# Antibody recognition of Peptoniphilus Prp

The target is the ribosomal processing cysteine protease Prp from Peptoniphilus.

Target sequence: MISIEIYKKDNLFFGFKSQGHADYSNGEYDIVCAGVSTLTQTLYFYLQDKGITDVEESQKQGYLYYKVKKNIEKPEVQAAFEFMLTGLELLKNNYSKYIKLKIMEVQND

Starting Fv, numbered sequentially along each chain: VH: EVQLLESGPGLVKPSQTLSLTCTVSGGSISDYDYDWSWIRQHPGKGLEWIGYIIVRTIMYYNPSLKSRVAMSVDTSKNQFSLTLSSVTAADTAVYYCARDDFFDWNIDIWGQGTLVTVSS VL: DIQMTQSPSSLSASVGDRVTIACRASQSISDDLNWYQQKPGKAPKLLIYAASTLESGVPSRFSGSGSGTDFTLTISSVRPEDFATYFCQQSSSSPDTFGQGTKVDIK

Co-folded model of the target and the binder:
Amino acid sequence: MISIEIYKKDNLFFGFKSQGHADYSNGEYDIVCAGVSTLTQTLYFYLQDKGITDVEESQKQGYLYYKVKKNIEKPEVQAAFEFMLTGLELLKNNYSKYIKLKIMEVQND
Amino acid sequence: EVQLLESGPGLVKPSQTLSLTCTVSGGSISDYDYDWSWIRQHPGKGLEWIGYIIVRTIMYYNPSLKSRVAMSVDTSKNQFSLTLSSVTAADTAVYYCARDDFFDWNIDIWGQGTLVTVSS
Amino acid sequence: DIQMTQSPSSLSASVGDRVTIACRASQSISDDLNWYQQKPGKAPKLLIYAASTLESGVPSRFSGSGSGTDFTLTISSVRPEDFATYFCQQSSSSPDTFGQGTKVDIK
Repeated sequence: MISIEIYKKDNLFFGFKSQGHADYSNGEYDIVCAGVSTLTQTLYFYLQDKGITDVEESQKQGYLYYKVKKNIEKPEVQAAFEFMLTGLELLKNNYSKYIKLKIMEVQND
Repeated sequence: EVQLLESGPGLVKPSQTLSLTCTVSGGSISDYDYDWSWIRQHPGKGLEWIGYIIVRTIMYYNPSLKSRVAMSVDTSKNQFSLTLSSVTAADTAVYYCARDDFFDWNIDIWGQGTLVTVSS
Repeated sequence: DIQMTQSPSSLSASVGDRVTIACRASQSISDDLNWYQQKPGKAPKLLIYAASTLESGVPSRFSGSGSGTDFTLTISSVRPEDFATYFCQQSSSSPDTFGQGTKVDIK
């Protein structure tokens, strides 16, 4: 199971938390894990390449947390999150027993 | 073994602020496998989820309480806290702190609960 | 908010009876449904998560089933220690919401 929470404030995306359990005995889980990792890492590197560098992040095996601290209203930030979310929803629709996905309107303090 | 314990005043007057603290022992509040919640149980009624803390600076509050609720974390004391402002008799409840499993989206450890009575 | 409706609100059972508790969600919650047991004066205790997965240490006489909107908790043969109040809870959509509870009393 891979659990993903995507965070919004004032209807603008700004961050996510992703975590998964290791299950090396399951090939479908490995495919989903690779797909999720690709989508989340692409978001991270794409925004860095666009100069979005005021971020908070933490990464460990099976865990990724990422938060854009400033300029979340920029079209490239919102588009990148929307693109990643579309990809994650495609994975969930095809592999629903391996992904939990929730979008949350939160307080970003 | 991880344990959670609520502390704070058991009696609060109407219009005042209710304040509670949860102390975590046997584990770390900074463990990213878990989120940390406040839940309340009204007398003779069901449970109401108040909110949870995701990463020290991100809090989700139940929209029904959002205008009156604040939560905070003190990692040096391994504690997290709840405040609820402008209380009325409707806020009388047993208040629980809890540990949420991020992987399976359940509450796997509850505190013992503390009764807070709002009375004139 | 997703409304969770439990039925019945209370029931009486004898030791050894099969007990069934229903929980219905106002919209689909997939399998994001948890069951908790609460004894008088105690905090709730997780029994079942993901609709059907038993929490570690929970007796096998407890089982959960369902997906989407209709869920069931079953106790195959009630023991004296099972007389308690049971709550379902959805975690699919924030805010998380609970059923109103089902009290299981000794007959």

All structures and outcomes here are computed rather than measured, and may not reflect real binding.

## Mutant 1: VH F103D/VL S94M

Compared with the starting Fv, the first baseline, VH F103D/VL S94M is predicted to bind about equally well. In CDR-H3, aspartate keeps the backbone hydrogen bond to target S3 and adds a hydrogen bond to target Q19, but loses the ring's contact with target H21. In CDR-L3, methionine reaches target K102 and M104, which serine only grazes. Neither edit is kept.

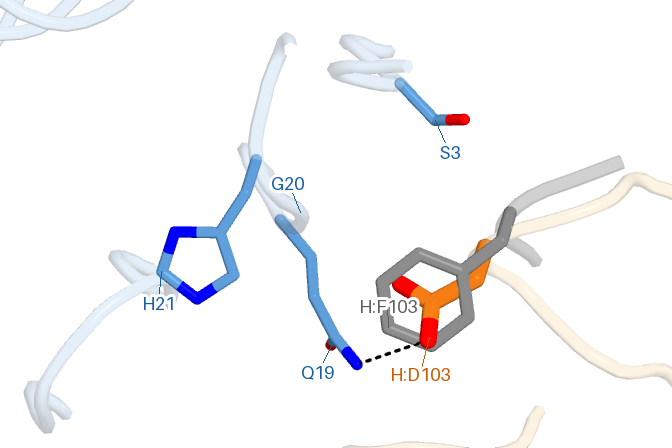
VH F103D beside target S3, Q19, G20 and H21, with the old side chain gray, the new one orange and the target's residues blue. Each close-up shows one of several predicted models, with close polar atoms joined by dashes; the discussion ignores those that don't recur across predictions.

## Mutant 2: VH Y32S/M59R

Incorporating VH Y32S/M59R is expected to raise affinity. The small CDR-H1 serine gives up packing on target K60 but hydrogen-bonds to target Q19, retaining contact with target K17 and Y63. In CDR-H2, arginine preserves the backbone pairing with target Q107, while nearby VH R56 and T57 gain contacts. Neither edit can be credited alone, and the pair becomes the baseline.

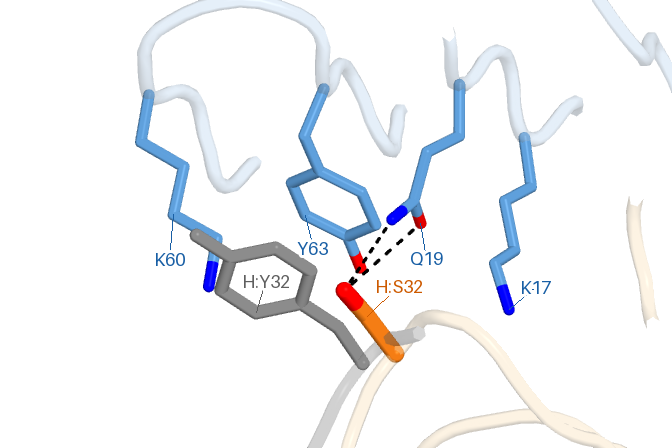
VH Y32S with target K17, Q19, K60 and Y63.

## Mutant 3: VH Y60H

Prediction places VH Y60H below the baseline. This CDR-H2 tyrosine lies across target M104, E105 and V106. Histidine trades the E105 packing for a hydrogen bond to its backbone, while VH R56 and T57 lose contacts with target Y65 and N108. A polar ring may suit this largely nonpolar patch less well.

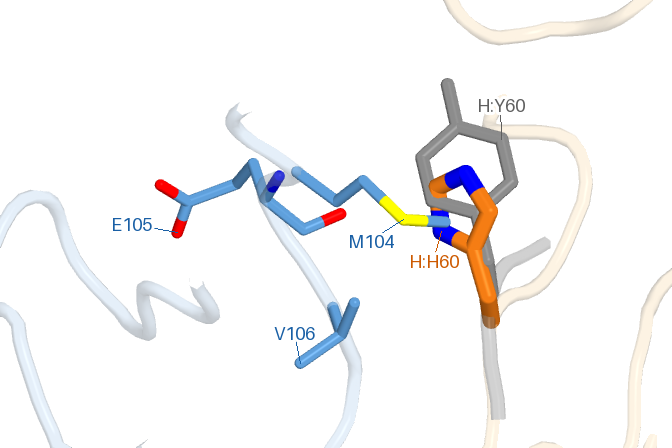
VH Y60H with target M104, E105 and V106.

## Mutant 4: VH F103L

In the VH F103L mutant, modelled recognition improves. Leucine leaves target Q19 and G20 to rest against target M1, and its backbone hydrogen-bonds to target S3 as VH F102 and W105 lose their bonds there. A smaller aliphatic side chain may seat the loop better beside the methionine. The edit joins the baseline.

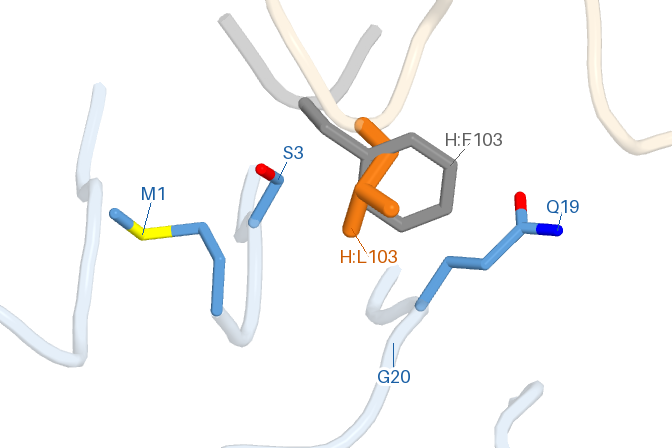
VH F103L with target M1, S3, Q19 and G20.

## Mutant 5: VH W105D/VL S94V

With VH W105D/VL S94V, the predicted interaction is about as strong as before. The CDR-H3 tryptophan lies along target K100, L101 and K102, whereas aspartate forms salt bridges with both lysines. Valine adds packing on target M104, but VH S32 and D104 lose backbone hydrogen bonds. These changes may cancel, and the baseline stands.

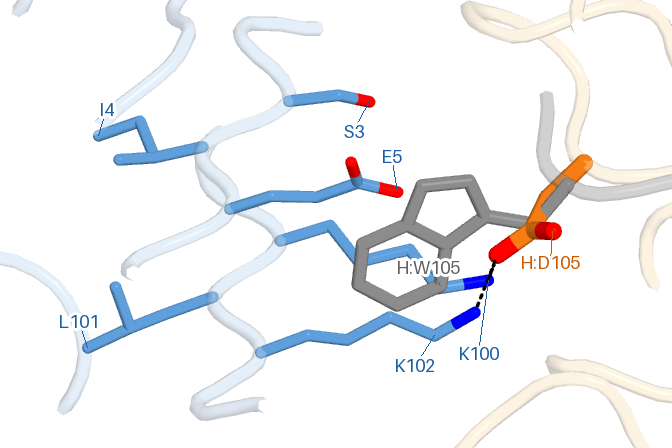
VH W105D near target K100, L101 and K102.

## Mutant 6: VH F102Y/VL S94I

VH F102Y/VL S94I is probably a far worse binder, by prediction. The CDR-H3 ring still covers target S3, E5, K17 and Q19, now with hydrogen bonds to the target backbone, and isoleucine contacts target K102 and M104. VH Y60 and L103 lose some packing, but the contacts do not explain so large a drop.

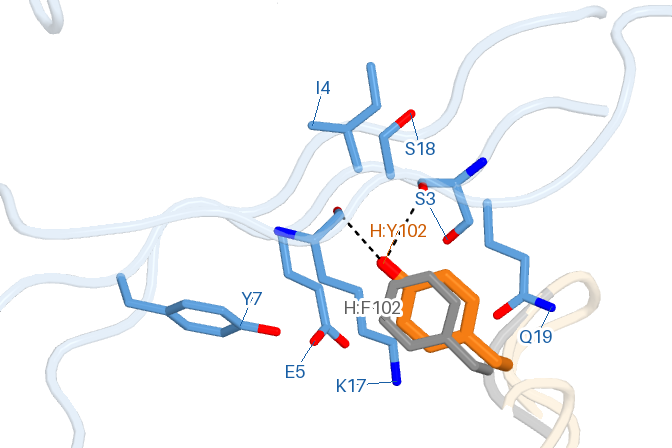
VH F102Y with target S3, E5, K17 and Q19.

## Mutant 7: VH D33N/VL S94V

Set against the baseline, VH D33N/VL S94V has equivalent computed binding. Asparagine keeps the CDR-H1 hydrogen bond to target Q19, suggesting that this contact needs no charge. Valine again meets target M104 without evident benefit. The baseline is retained.

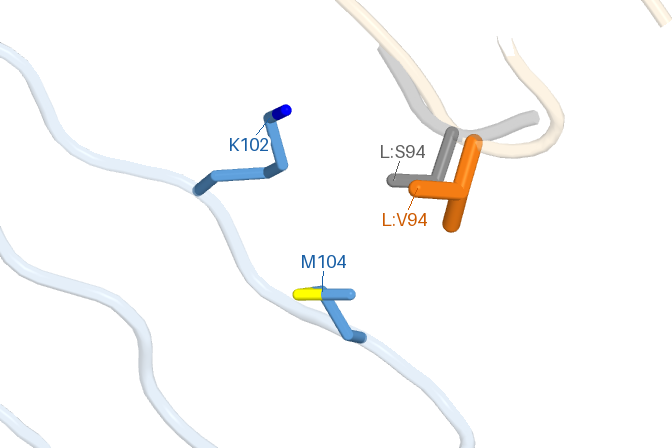
VL S94V with target K102 and M104.

## Mutant 8: VH R56K

Introducing VH R56K is expected to leave affinity essentially unchanged. The CDR-H2 arginine forms a salt bridge with target E56 and leans on target Y65, while lysine only brushes E56. The contacts do not explain why this loss is tolerated. Arginine stays.

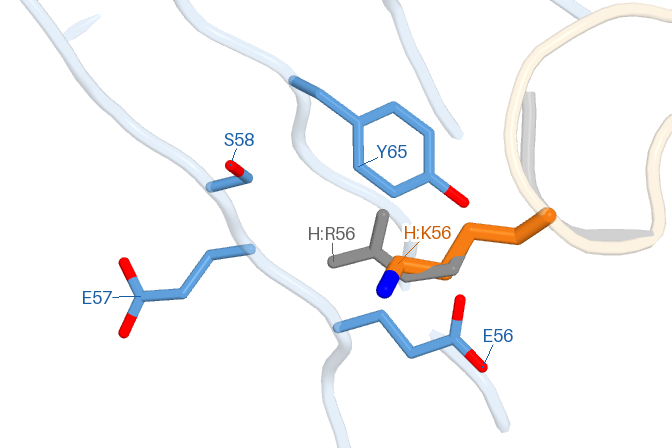
VH R56K with target E56, S58 and Y65.

## Mutant 9: VH R56K/W105D

The model puts VH R56K/W105D level with the baseline. Lysine packs against target E56 and Y65 without a salt bridge. Aspartate again pairs with target K100 and K102, so charge attraction may offset the missing indole surface. Neither edit is carried forward.

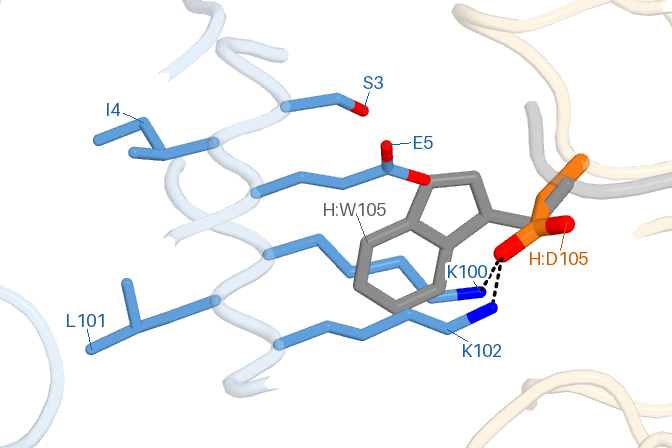
VH W105D alongside target K100, L101 and K102.

## Mutant 10: VH I54V

In the VH I54V mutant, predicted recognition is intact. Shortening this CDR-H2 side chain preserves contact with target Y7 and loses that with target M104, which therefore seems to contribute little. The baseline is unchanged.

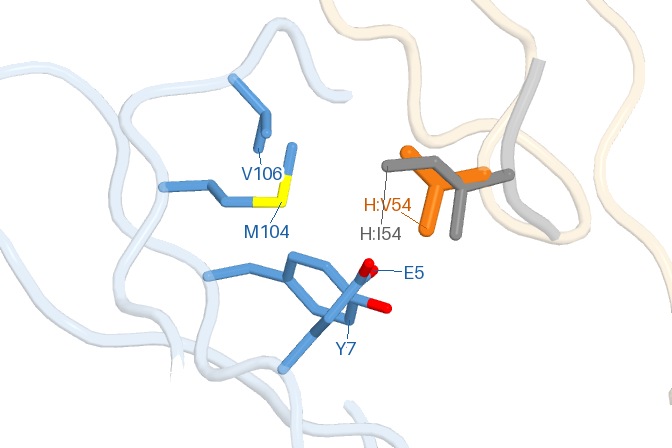
VH I54V with target Y7 and M104.

## Mutant 11: VH I54N/Y60V

VH I54N/Y60V reinforces the modelled interaction. Asparagine leaves target Y7 and M104 and finds no stable partner, while valine retains only M104 of the tyrosine's contacts. VH D35 also loses its salt bridge to target K17.

The gains lie elsewhere: VH R56 hydrogen-bonds to target S58, VH R59 meets target D109, and framework VH K66 meets target Q107. Reduced bulk may let CDR-H2 settle differently, although neither edit is isolated. Both enter the baseline.

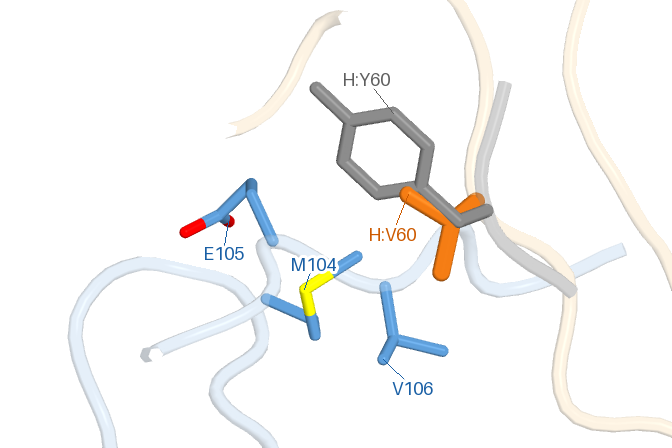
VH Y60V with target M104, E105 and V106.

## Mutant 12: VH R56K/VL S94V

The prediction for VH R56K/VL S94V is probably weaker binding. Lysine keeps the packing on target Y65 but loses both the salt bridge to target E56 and the hydrogen bond to target S58. Valine, like serine, contacts target M104. Both edits were tolerated earlier, so arginine may matter more now that its guanidinium serves two partners.

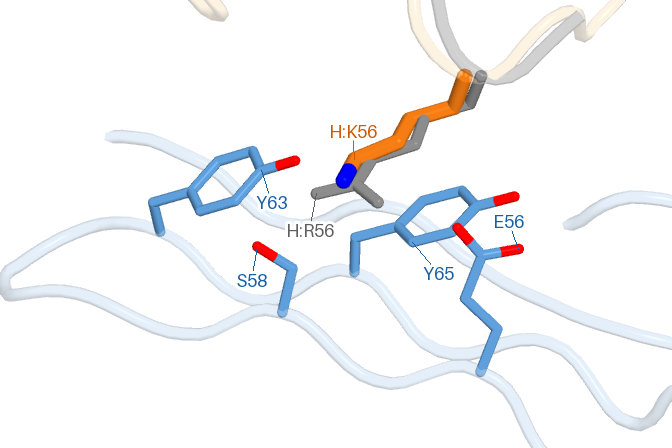
VH R56K with target E56, S58, Y63 and Y65.

## Mutant 13: VH S32G/W105F

Relative to the baseline, VH S32G/W105F is predicted to bind less well. Glycine keeps the backbone bond to target K17 but cannot hydrogen-bond to target K60 or pack on Y63 as serine does. Phenylalanine exchanges target L101 for S3 and E5, and VH D104 loses its backbone bond to target K100. Either edit could be responsible.

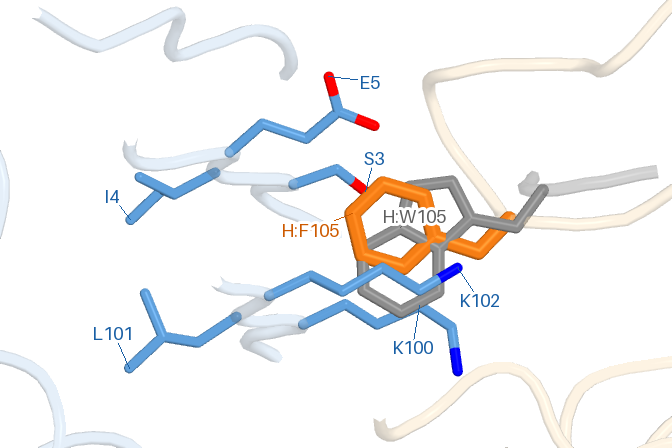
VH W105F with target S3, E5, K100, L101 and K102.

## Mutant 14: VH V60W/VL S94Y

Incorporating VH V60W/VL S94Y is expected to reduce affinity sharply. Both original side chains touch target M104, and two large rings may overcrowd that spot. The model finds no reliable arrangement for the mutant, so this explanation is tentative.

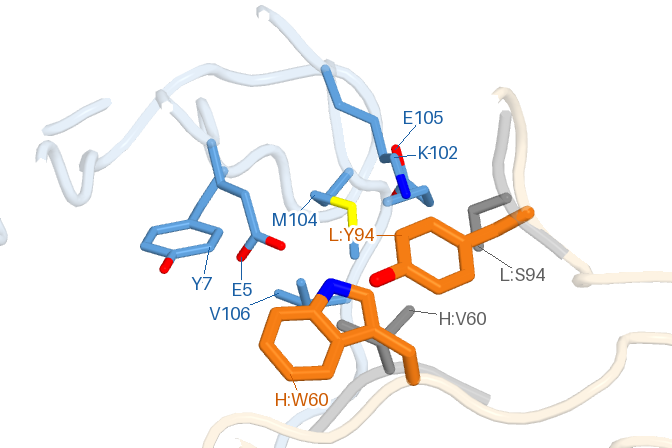
VH V60W/VL S94Y near target K102, M104, E105 and V106.

## Mutant 15: VL S92I

VL S92I falls below the baseline in the prediction. At this CDR-L3 position, serine and isoleucine both only skim target K102, and the contacts do not account for the decline. The hydrophobic side chain may simply have too little to bury itself against.

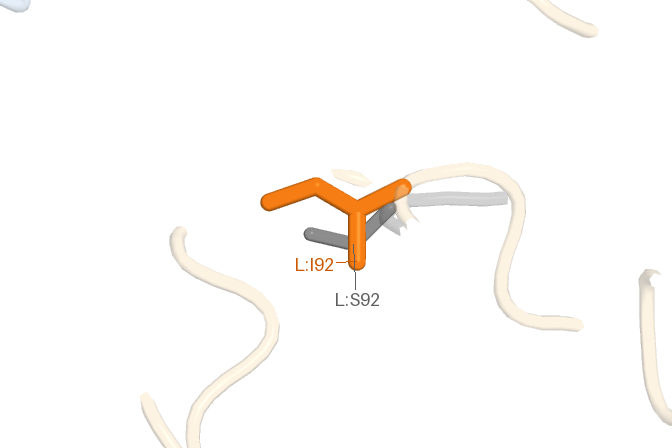
VL S92I, with no target residue close enough to be drawn.

## Mutant 16: VH R59T/W105D

In the VH R59T/W105D mutant, computed recognition is poorer. Threonine keeps the backbone pairing with target Q107 and bonds to target N108, but loses arginine's contact with acidic target D109. VH K66 also leaves Q107. Aspartate makes the same lysine salt bridges as in two earlier neutral mutants, which points tentatively to VH R59T.

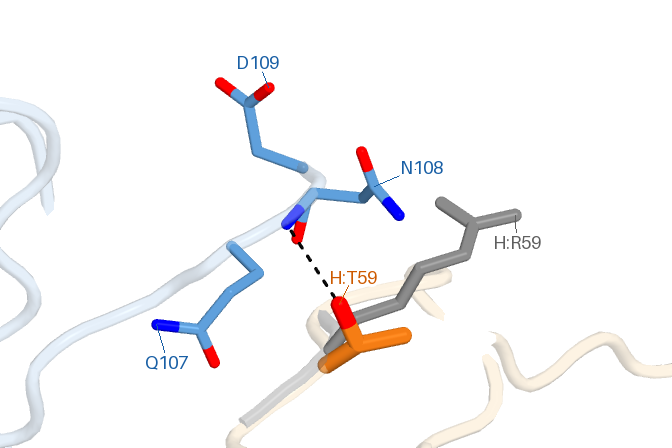
VH R59T with target Q107, N108 and D109.

## Mutant 17: VH D35Y/Y52R

VH D35Y/Y52R severely undermines the predicted interaction. In CDR-H1, tyrosine replaces a like-charge approach to target E5 with hydrogen bonds to E5 and Y7. In CDR-H2, arginine turns a hydrogen bond to E5 into a salt bridge, but loses packing on target M104 and approaches positively charged target K102. Repulsion and lost packing may outweigh the new bonds.

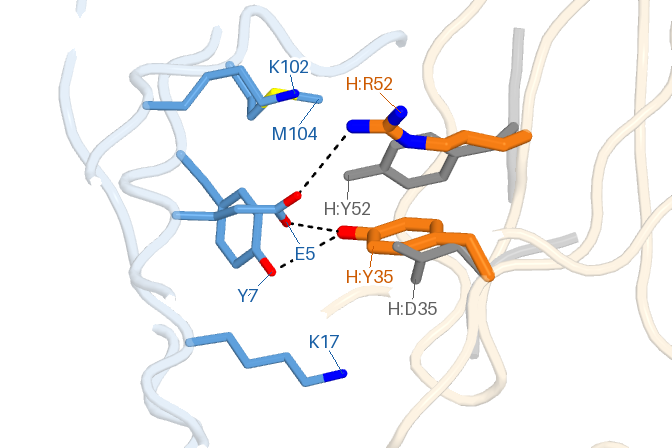
VH D35Y/Y52R with target E5, Y7, K102 and M104.

## Mutant 18: VH Y52A/F102Y

VH Y52A/F102Y is probably a worse binder in the model. Alanine reaches neither target E5 nor M104. The new tyrosine keeps the ring's packing and bonds to the target backbone, while VH L103 and D104 lose their backbone bonds. Each position has now featured in two unfavorable pairs, though neither is tested alone.

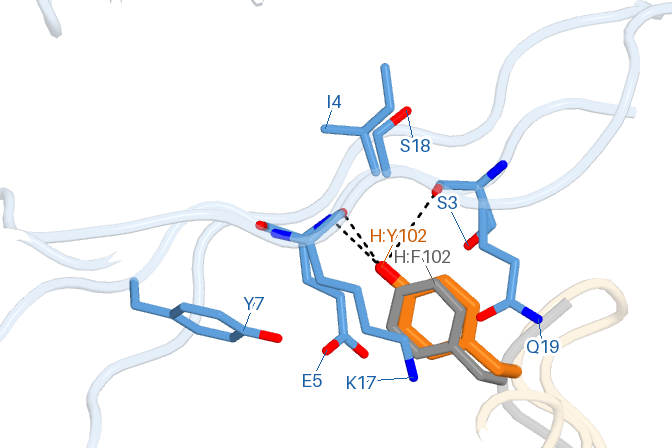
VH F102Y against target S3, E5, K17 and Q19.

## What the target asks of a binder

The best design is mutant 11, carrying VH Y32S/I54N/M59R/Y60V/F103L with VL unchanged. It has a confidently modelled interface and is predicted to bind far better than the starting Fv.

Final sequence: VH: EVQLLESGPGLVKPSQTLSLTCTVSGGSISDSDYDWSWIRQHPGKGLEWIGYINVRTIRVYNPSLKSRVAMSVDTSKNQFSLTLSSVTAADTAVYYCARDDFLDWNIDIWGQGTLVTVSS VL: DIQMTQSPSSLSASVGDRVTIACRASQSISDDLNWYQQKPGKAPKLLIYAASTLESGVPSRFSGSGSGTDFTLTISSVRPEDFATYFCQQSSSSPDTFGQGTKVDIK

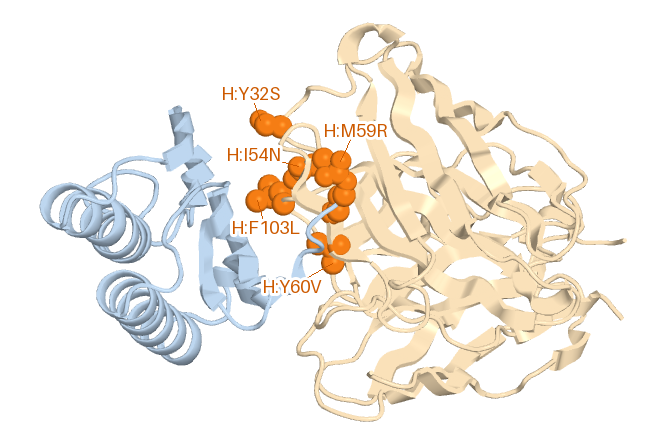
The final complex, with the target pale blue, the binder pale orange and side chains that differ from the start as orange spheres.

VH carries most of the interface, largely against the target's strands. In CDR-H3, the predictions favor phenylalanine at VH 102 over target S3, E5, K17 and Q19, and leucine at VH 103 beside target M1. Against target K100 and K102, VH 105 accepts tryptophan or, in some combinations, aspartate, while VL D32 supplies a salt bridge to K100.

In CDR-H2, they favor tyrosine at VH 52 between target E5 and M104, arginine at VH 56 for target E56 and S58, and arginine at VH 59 near target D109. VH N54 and V60 are favored as a pair. VH I58, never varied, covers target Y7, F14 and V106. In CDR-H1, small polar side chains suit VH 32 and 33.

The predictions disfavor histidine at VH 60 and isoleucine at VL 92. Paired edits also warn against two bulky rings around target M104, a positive charge at VH 52 near target K102, and tyrosine at VH 102. Extra hydrogen bonds alone are a poor guide to predicted affinity on this surface.